Client: The target is a DUF4258 domain-containing protein from Candidatus Methanoperedens nitroreducens: MDFDCSQHAEMKLKERKISKSEAEDIIKNPESVFLDIETGNLVAVGERKSRPGHRLIIVYSSGERIKLITVIDTSRMEIIKMREKRGRWVRIK

The starting antibody Fv, with heavy (HC) and light (LC) chains each numbered sequentially, is: VH: EVQLQESGPSLVKPSQTLSLTCSVTGDSSTVVFVNWIRKFPGNKLEYMGYIFLDIPPIYNPSLESRISITRDTSKNQYYLQLNSVTTEDTATYFCARRDVLTLEVYWGQGTTLTVSS VL: QAVVTQESALTTSPGETVTLTCRSSTGAITDGSNVNWVQEKPDHLFTGLIGGTSNRIPGVPARFSGSLIGDKAALTITGAQTEDEAIYFCALFYSGTWVFGGGTKLTVL

In silico complex, binder last:
């Protein structure tokens, strides 16, 4: 799977000590996938294997190559619930 | 492979309702936006609205009081209804399909509508 | 309401690099913005080029790229070809819907 990272995504991966392969694995095998209708980006959610109780929220876009936009490490699901409830994130998987 | 074709009347009188159909063939994807866009004389484009999955259709606020976008999934057809037309609604109308996973985009050839008495 | 502004016309030559821009009246176009670029050729032939501001749509030639330049979105054609003569529209996702720019007529001489 060919990946590009934005500068912002590179910074977030480093801050959270998340490898690109962790992000790849979640995109390949997500718990859930949403479309952010305001940005057009995809959002994959999956468990962070290296940090039990945490999930990674991977914001990415597809095209010729997958481009990582940002990554969020969280143990709290309120952002996901709120975005879905407001209709901004539409579940597609 | 994926093809979109708009169909409907070419002439409508003022105050009537415009009804157009977008027929989609060759499409195996269900995670798609189907959009309606119109092009006015003078080359200005106006986005009219979209339909996506089971969420309510979203409309351009300027048209919201008189537009309706619907679909029939069994026929793979999408419908545009525009009420109370005036000569300012004379345009070429397009449907366009965007796959959110692959980013593939297909446009129809357009159908020209004239509003005239 | 948002107004999206593009150059009305640009001229380039085969082999040159040309950049078209797309500006919003509502503020800077940023990383979080969603901009699409479409090409119109004669007889209403519309082809999507760029989605999500920078993602080349499958099948689109590599000479087309989308980016941000300052507070604007940009479409760059690196090594323009004569068949690139067309009208180019950007569309910005704003307040739950798309807003088109006025289009840029690109002439390739």
């Amino acid at each position: 799977m060919d990946f590009d990272c934005s500068q912002h995504a590179e910074m977030k991966l480093k801050e959270r000590k998340i490898s690109k392969s962790e992000a790849e694995d979640i995109i390949k095998n997500p718990e859930s996938v949403f479309l952010d209708i305001e940005t057009g980006n995809l959002v994959a959610v999956g468990e962070r294997k290296s940090r039990p109780g945490h999930r990674l929220i991977i914001v990415y876009s597809s095209g010729e190559r997958i481009k990582l936009i940002t990554v969020i490490d969280t143990s709290r699901m309120e952002i996901i619930k709120m975005r879905e409830k407001r209709g901004r994130w539409v579940r597609i998987k | 492979e994926v093809q979109l074709q708009e169909s409907g009347p070419s002439l409508v009188k003022p105050s009537q309702t415009l009804s157009l159909t977008c027929s989609v063939t060759g499409d195996s994807s269900t995670v798609v936006f189907v959009n309606w866009i119109r092009k006015f004389p003078g080359n200005k484009l106006e986005y009219m609205g979209y339909i996506f999955l089971d969420i309510p259709p979203i409309y351009n606020p300027s048209l919201e009081s008189r537009i309706s976008i619907t679909r029939d999934t069994s026929k793979n057809q999408y419908y545009l209804q525009l009420n109370s037309v005036t000569t300012e609604d004379t345009a070429t109308y397009f449907c366009a399909r965007r796959d959110v996973l692959t980013l593939e985009v297909y446009w129809g050839q357009g159908t020209t509508l004239t509003v005239s008495s | 309401q948002a107004v999206v502004t593009q150059e009305s016309a640009l001229t380039t030559s085969p082999g040159e690099t040309v950049t078209l821009t797309c500006r919003s009246s509502t503020g800077a176009i940023t990383d979080g913005s969603n901009v699409n670029w479409v090409q119109e050729k004669p007889d209403h032939l519309f082809t999507g080029l760029i989605g999500g501001t920078s993602n080349r749509i499958p099948g689109v030639p590599a000479r087309f790229s989308g980016s941000l330049i300052g507070d604007k979105a940009a479409l760059t054609i690196t090594g323009a070809q004569t068949e690139d003569e067309a009208i180019y529209f950007c569309a910005l996702f704003y307040s739950g819907t798309w807003v088109f720019g006025g289009g840029t007529k690109l002439t390739v001489l």

Consultant: All structures and effects on binding here are a model's presumably reasonable guesses, computed rather than measured.

Client: The first trial pairs HC Val100Thr with LC Asn55Arg. What happens?

Consultant: The pair is predicted to be very harmful. In the starting design, our baseline, HC Val100 in CDR-H3 rests against target Leu35, and LC Asn55 in CDR-L2 hydrogen-bonds to target Ser61. Afterwards the antibody cannot be placed reliably. A hydroxyl beside leucine or a long charged side chain at the serine could be responsible, but neither is isolated.

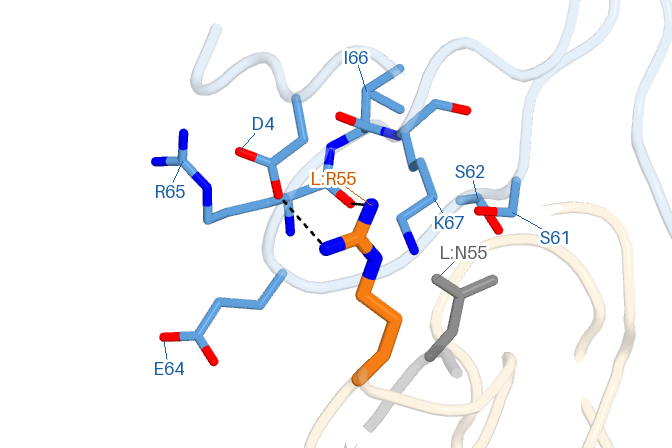
LC Asn55Arg near target Ser61, Ser62 and Glu64, with the old side chain gray, the new one orange and target residues blue. In every panel, a dashed line is a polar contact in that particular model; the text counts only contacts that most of the models share.

Client: What about HC Phe33Arg with HC Leu101Val?

Consultant: The modelled interface improves, and this becomes the baseline. HC Phe33 in CDR-H1 lies against target Leu35, which arginine only grazes. In CDR-H3, HC Leu101 touches target Ile92, whereas valine meets target Leu42 and makes a backbone hydrogen bond to Ser62. HC Phe52 picks up target Ile92, and LC Arg56 gains a backbone bond with target Glu64. The smaller valine may let the loop settle closer, though the replacements share the credit.

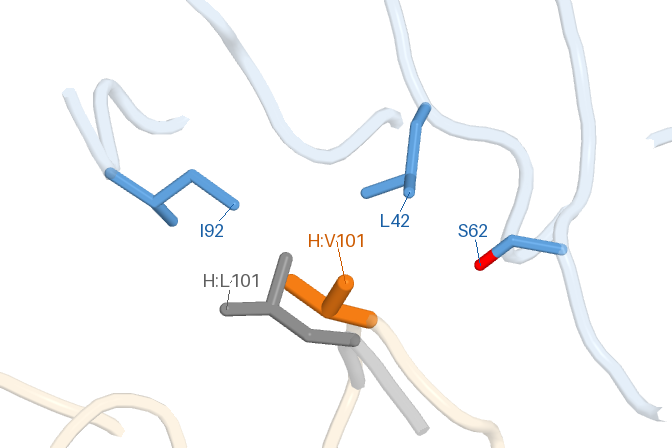
HC Leu101Val with target Leu42, Ser62 and Ile92.

Client: And restoring phenylalanine with HC Arg33Phe, alongside HC Tyr50Ser?

Consultant: Together they are predicted to stabilize the complex, so both enter the baseline. The ring again covers target Leu35, a natural hydrophobic partner. HC Tyr50 in CDR-H2 only skims target Ile37, and serine makes no lasting contact. The light chain gains hydrogen bonds from LC Gly32 to target Asn41 and from LC Asn55 to the target Ser62 backbone. The restored ring, the freed space or both could explain the gain.

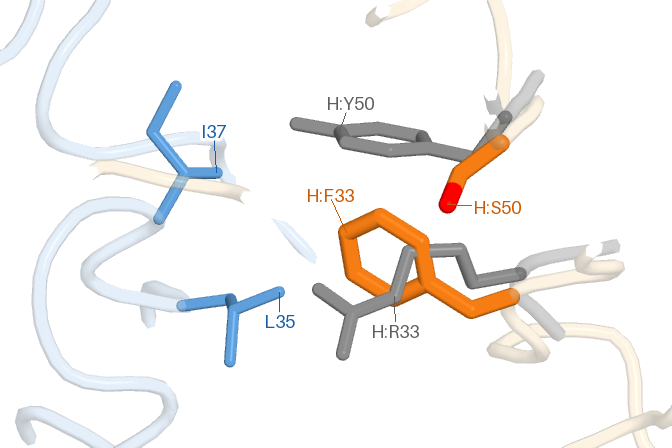
HC Arg33Phe and HC Tyr50Ser with target Leu35 and Ile37.

Client: How do HC Phe52Pro and HC Val101Leu fare?

Consultant: The modelled interface deteriorates sharply. HC Phe52 in CDR-H2 spans target Leu35, Val90 and Ile92, while the HC Val101 backbone bonds to target Ser62 and Gly63. No dependable arrangement survives the change. Since the starting design accommodates leucine, I suspect the proline, which removes a broad hydrophobic surface and constrains the backbone.

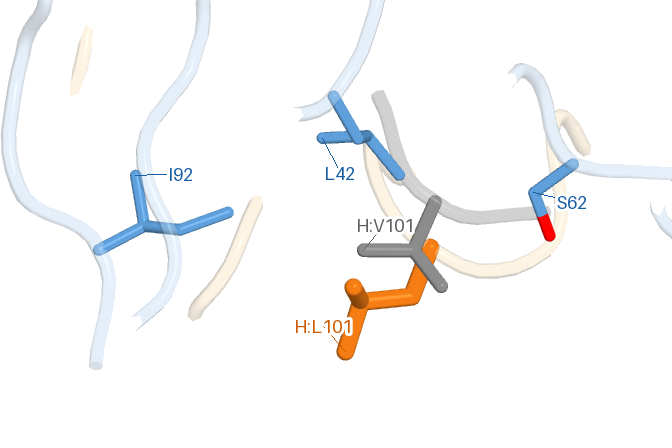
HC Val101Leu beside target Leu42, Ser62 and Ile92.

Client: What does LC Tyr94Leu do alone?

Consultant: It is predicted to be harmless, with no gain, so the baseline stays. This CDR-L3 tyrosine merely brushes target Glu38, and leucine has no persistent partner. Other contacts shuffle: HC Val101 gains target Leu42, while LC Phe93 loses target Thr39 and Gly40. The tyrosine itself seems to contribute little.

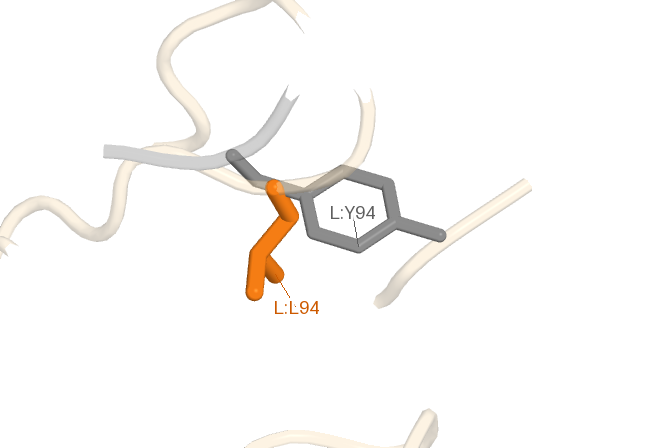
LC Tyr94Leu, with the old binder laid onto the new pose and no target residue close enough to draw.

Client: Suppose we combine HC Val100Tyr and LC Asn55Ser.

Consultant: That is predicted to destabilize the complex severely. The baseline has HC Val100 against target Leu35 and LC Asn55 bonded to the target Ser62 backbone; the variant has no trustworthy placement. Tyrosine may be too bulky, or serine too short. These positions have now changed together twice, so I cannot separate their effects.

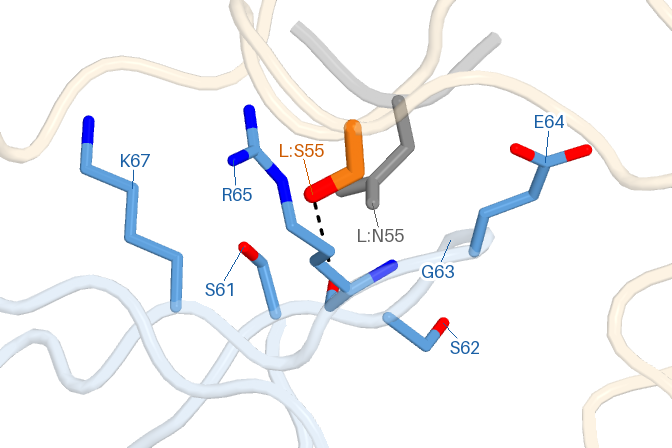
LC Asn55Ser near target Ser61, Ser62, Gly63 and Glu64.

Client: And HC Phe33Leu by itself?

Consultant: The prediction is that it is very harmful. Phenylalanine sits against target Leu35, but with leucine the model finds no convincing way to dock. Hydrophobicity alone is evidently insufficient. Leucine's branched shape may fit poorly, although the contacts do not explain so large a loss, given that arginine is accommodated earlier.

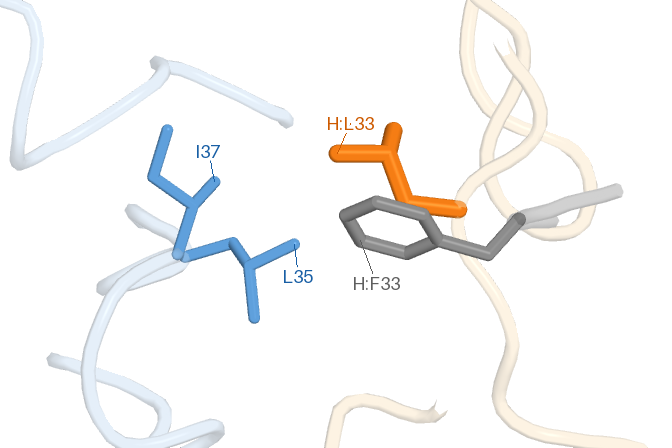
HC Phe33Leu with target Leu35 and Ile37.

Client: What follows from LC Ser54Trp with LC Gly96Leu?

Consultant: The modelled interface holds about level, and the baseline is unchanged. In CDR-L2, tryptophan leans on target Lys67, which serine hardly reaches. In CDR-L3, leucine meets target Glu38, where glycine only skirts Ile37 and Glu38. However, LC Gly32 loses its bond to target Asn41, and LC Phe93 leaves target Gly40. The added bulk may simply trade some contacts for others.

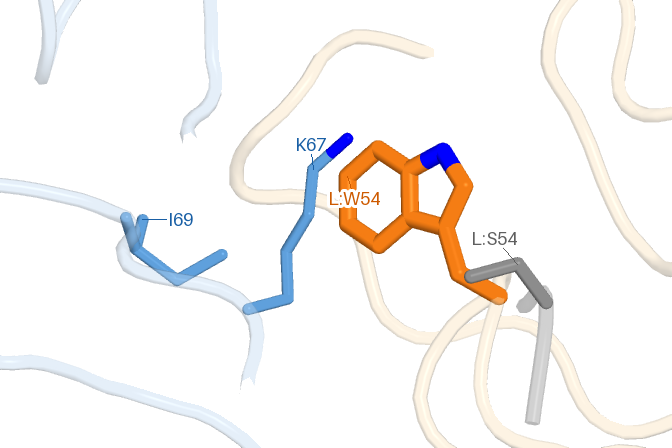
LC Ser54Trp with target Lys67 and Ile69.

Client: How about LC Gly52Ser with LC Gly96Glu?

Consultant: These are predicted to be harmful, and we keep neither. LC Gly52 in CDR-L2 makes a backbone hydrogen bond to target Lys67; serine loses it and only brushes target Asn41 and Ser61. LC Glu96 brings a negative charge close to target Glu38, and the bond from LC Gly32 to target Asn41 disappears. Repulsion and lost bonds are both plausible causes.

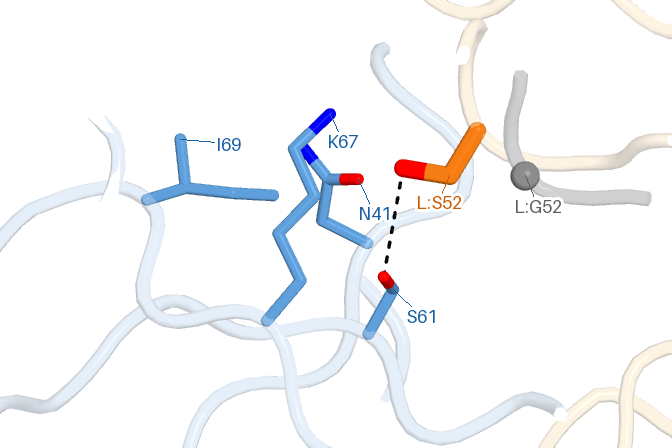
LC Gly52Ser among target Asn41, Ser61, Lys67 and Ile69.

Client: What is the effect of HC Phe33Tyr?

Consultant: The modelled interface deteriorates, so phenylalanine stays. Both rings lie against target Leu35, and the contacts reveal no cause. The extra hydroxyl may be awkward to accommodate at the tip of the ring in these hydrophobic surroundings.

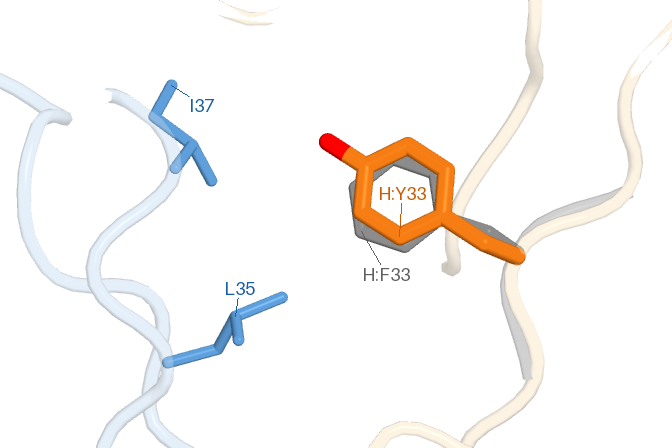
HC Phe33Tyr next to target Leu35 and Ile37.

Client: And HC Leu103Val?

Consultant: This replacement is predicted to destabilize the complex. The CDR-H3 leucine covers target Ser62 and Gly63, whereas valine reaches only Ser62. LC Asn55 and LC Pro58 pick up target Gly63, apparently without compensating. I infer that leucine's extra reach suits this target loop, and the baseline keeps it.

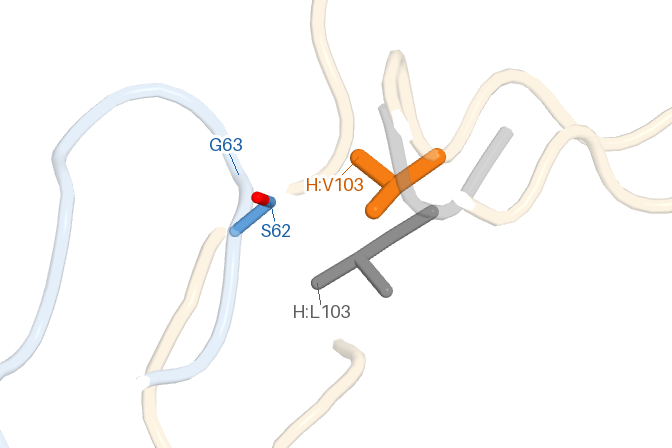
HC Leu103Val with target Ser62 and Gly63.

Client: What about HC Phe33Met with LC Asp31Asn?

Consultant: The pair is predicted to be harmless but no better, leaving the baseline as it is. Methionine has only glancing contact with target Leu35, less than the ring has. In CDR-L1, LC Asn31 keeps aspartate's contact with target Ser6 and its backbone bond to target Lys67, and adds a hydrogen bond to Ser6. A gain there could mask a loss at methionine, or both could be neutral.

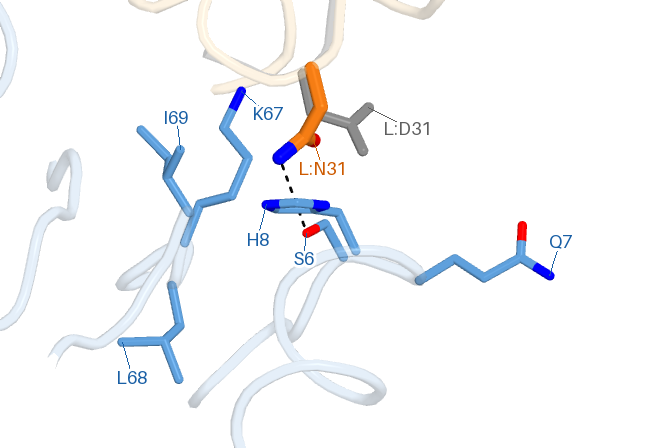
LC Asp31Asn near target Ser6, Gln7, His8 and Lys67.

Client: How does LC Ser95Arg fare?

Consultant: It is predicted to be helpful and joins the baseline. At this CDR-L3 position, serine and arginine both make only marginal contact with target Glu38, and HC Leu103 loses target Gly63, so close contacts do not explain the gain. Attraction between arginine and the nearby glutamate is a reasonable inference, since opposite charges need not touch.

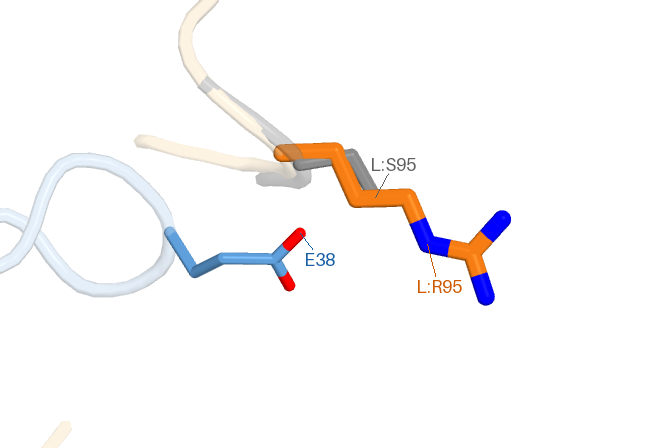
LC Ser95Arg with target Glu38.

Client: And HC Phe33Ser together with LC Phe93Tyr?

Consultant: The modelled interface is essentially unchanged in quality, so neither is adopted. Serine gives up the contact with target Leu35. LC Phe93 in CDR-L3 lies along target Ile37, Glu38, Thr39 and Gly40; tyrosine loses Glu38 but hydrogen-bonds to the Ile37 backbone. That bond might offset the missing heavy-chain ring. Either way, HC Phe33 is not indispensable in every setting.

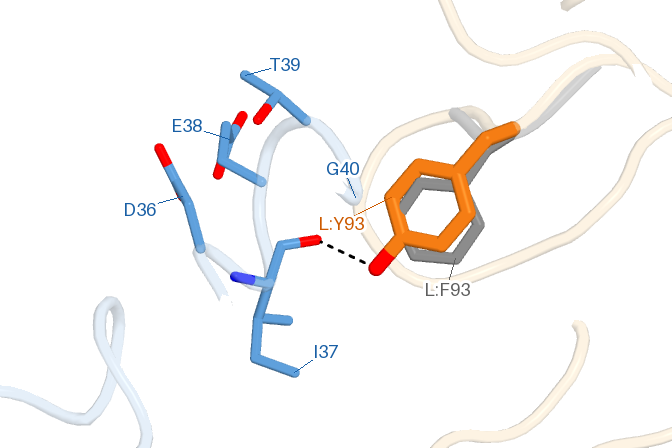
LC Phe93Tyr along target Ile37, Glu38, Thr39 and Gly40.

Client: What does HC Val101Ala do?

Consultant: It is predicted to be harmful, and valine remains. Alanine keeps the backbone bond to target Ser62 but loses the one with Gly63. New bonds from LC Gly52 and LC Ser54 to target Lys67 do not make up the difference. Valine's branched side chain may help hold the backbone in a shape that matches the target loop.

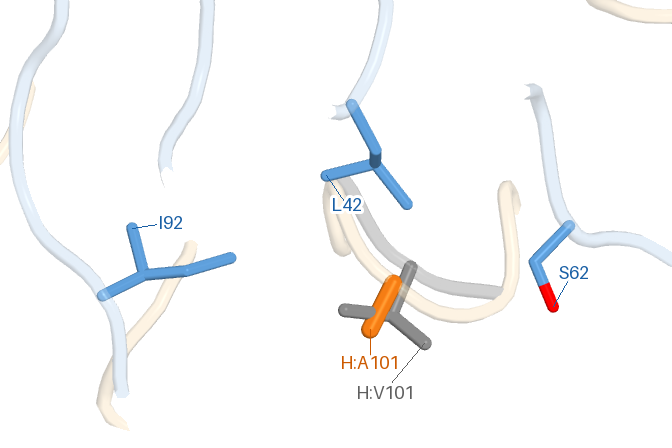
HC Val101Ala near target Leu42, Ser62 and Ile92.

Client: Suppose HC Val31Tyr accompanies HC Val101Leu.

Consultant: The combination is predicted to destabilize the complex, so the baseline stands. In CDR-H1, tyrosine retains valine's contact with target Ile92 and adds a hydrogen bond to its backbone. HC Leu101 touches target Leu42 and keeps the Ser62 bond but, like alanine, loses the bond with Gly63. That shared loss suggests valine is the right size, though the tyrosine may also carry a cost.

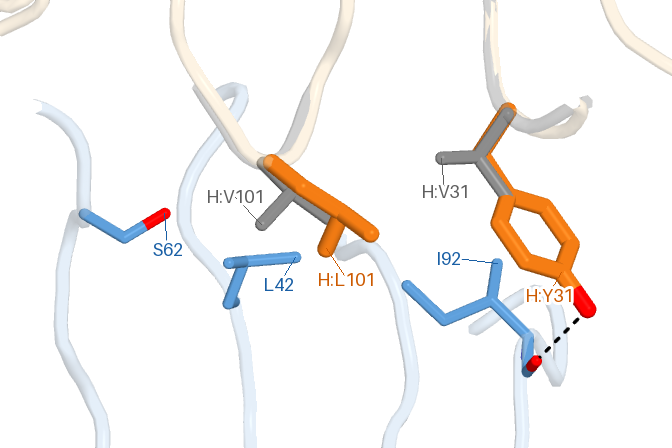
HC Val101Leu and HC Val31Tyr with target Leu42, Ser62 and Ile92.

Client: What about HC Arg98Tyr?

Consultant: The modelled interface improves, and the baseline takes the tyrosine. This CDR-H3 arginine just grazes target Gly40, and tyrosine has no consistent target contact. Elsewhere, HC Phe33 gains target Ile37 and HC Leu103 regains target Gly63, while LC Asn34 loses a bond to the target Gly40 backbone. The benefit looks indirect, perhaps through better support of neighboring loops or removal of a poorly paired charge.

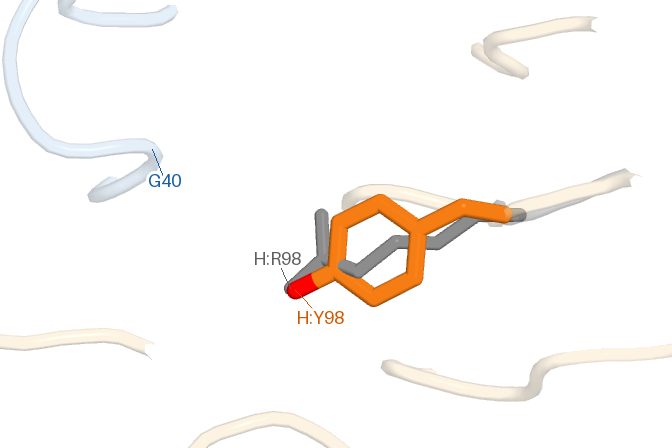
HC Arg98Tyr with target Gly40.

Client: And HC Val100Arg?

Consultant: This one is predicted to be harmful and is not carried forward. Arginine preserves valine's contact with target Leu35 and adds a hydrogen bond to the target Gly40 backbone. That bond may not repay the cost of confining a long, charged side chain beside leucine. A preference for something compact and nonpolar would also fit the paired threonine and tyrosine trials.

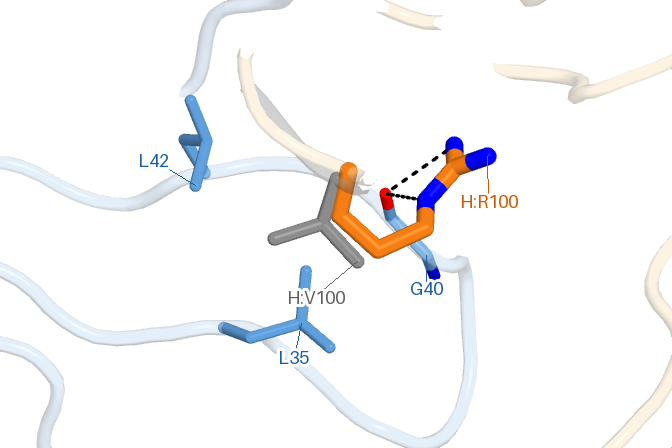
HC Val100Arg with target Leu35, Gly40 and Leu42.

Client: Which design comes out best overall?

Consultant: The one carrying HC Tyr50Ser, HC Arg98Tyr, HC Leu101Val and LC Ser95Arg. Its modelled interface is confident and greatly improved over the start, and in it LC Arg95 forms a salt bridge with target Glu38. Its sequence is: VH: EVQLQESGPSLVKPSQTLSLTCSVTGDSSTVVFVNWIRKFPGNKLEYMGSIFLDIPPIYNPSLESRISITRDTSKNQYYLQLNSVTTEDTATYFCARYDVVTLEVYWGQGTTLTVSS VL: QAVVTQESALTTSPGETVTLTCRSSTGAITDGSNVNWVQEKPDHLFTGLIGGTSNRIPGVPARFSGSLIGDKAALTITGAQTEDEAIYFCALFYRGTWVFGGGTKLTVL

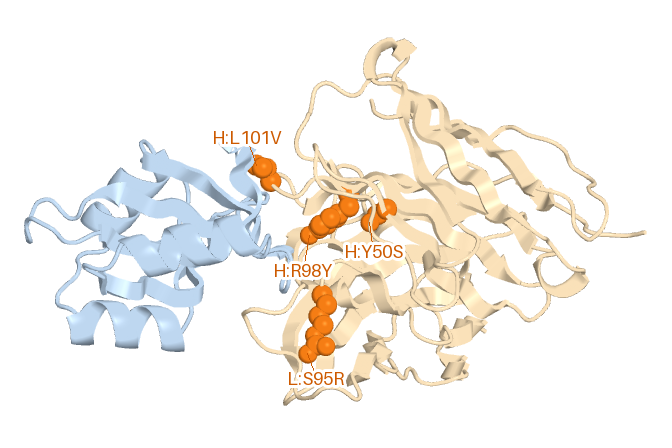
The whole final complex, with the target pale blue, the binder pale orange and side chains that differ from the start as orange spheres.

Client: So what does this target want from a binder?

Consultant: The predictions favor hydrophobic cover for target Leu35, Ile37, Val90 and Ile92. That comes from the rings of HC Phe33 and Phe52 and the aliphatic HC Val31, Ile55, Ile58 and Val100. At the target's Ser62 and Gly63 loop, they favor HC Val101 for its backbone bonds and HC Leu103 for its reach. Behind these contacts, they prefer tyrosine to arginine at HC 98.

On the light chain, the favored design lays the LC Phe93 ring along target Ile37 to Gly40 and places the positive LC Arg95 by target Glu38. LC Gly32 and Asn34 hydrogen-bond to target Asn41, LC Asp31 to target Lys67, and LC Asn55 to the target Glu64 backbone.

The predictions argue against leucine or tyrosine at HC 33, arginine at HC 100, and shrinking HC Val101 or Leu103. Paired trials also caution, less directly, against proline at HC 52, replacing LC Asn55 or Gly52, and negative charge near target Glu38. An added contact or hydrogen bond often brings no predicted gain here, so preserving the existing fit comes first.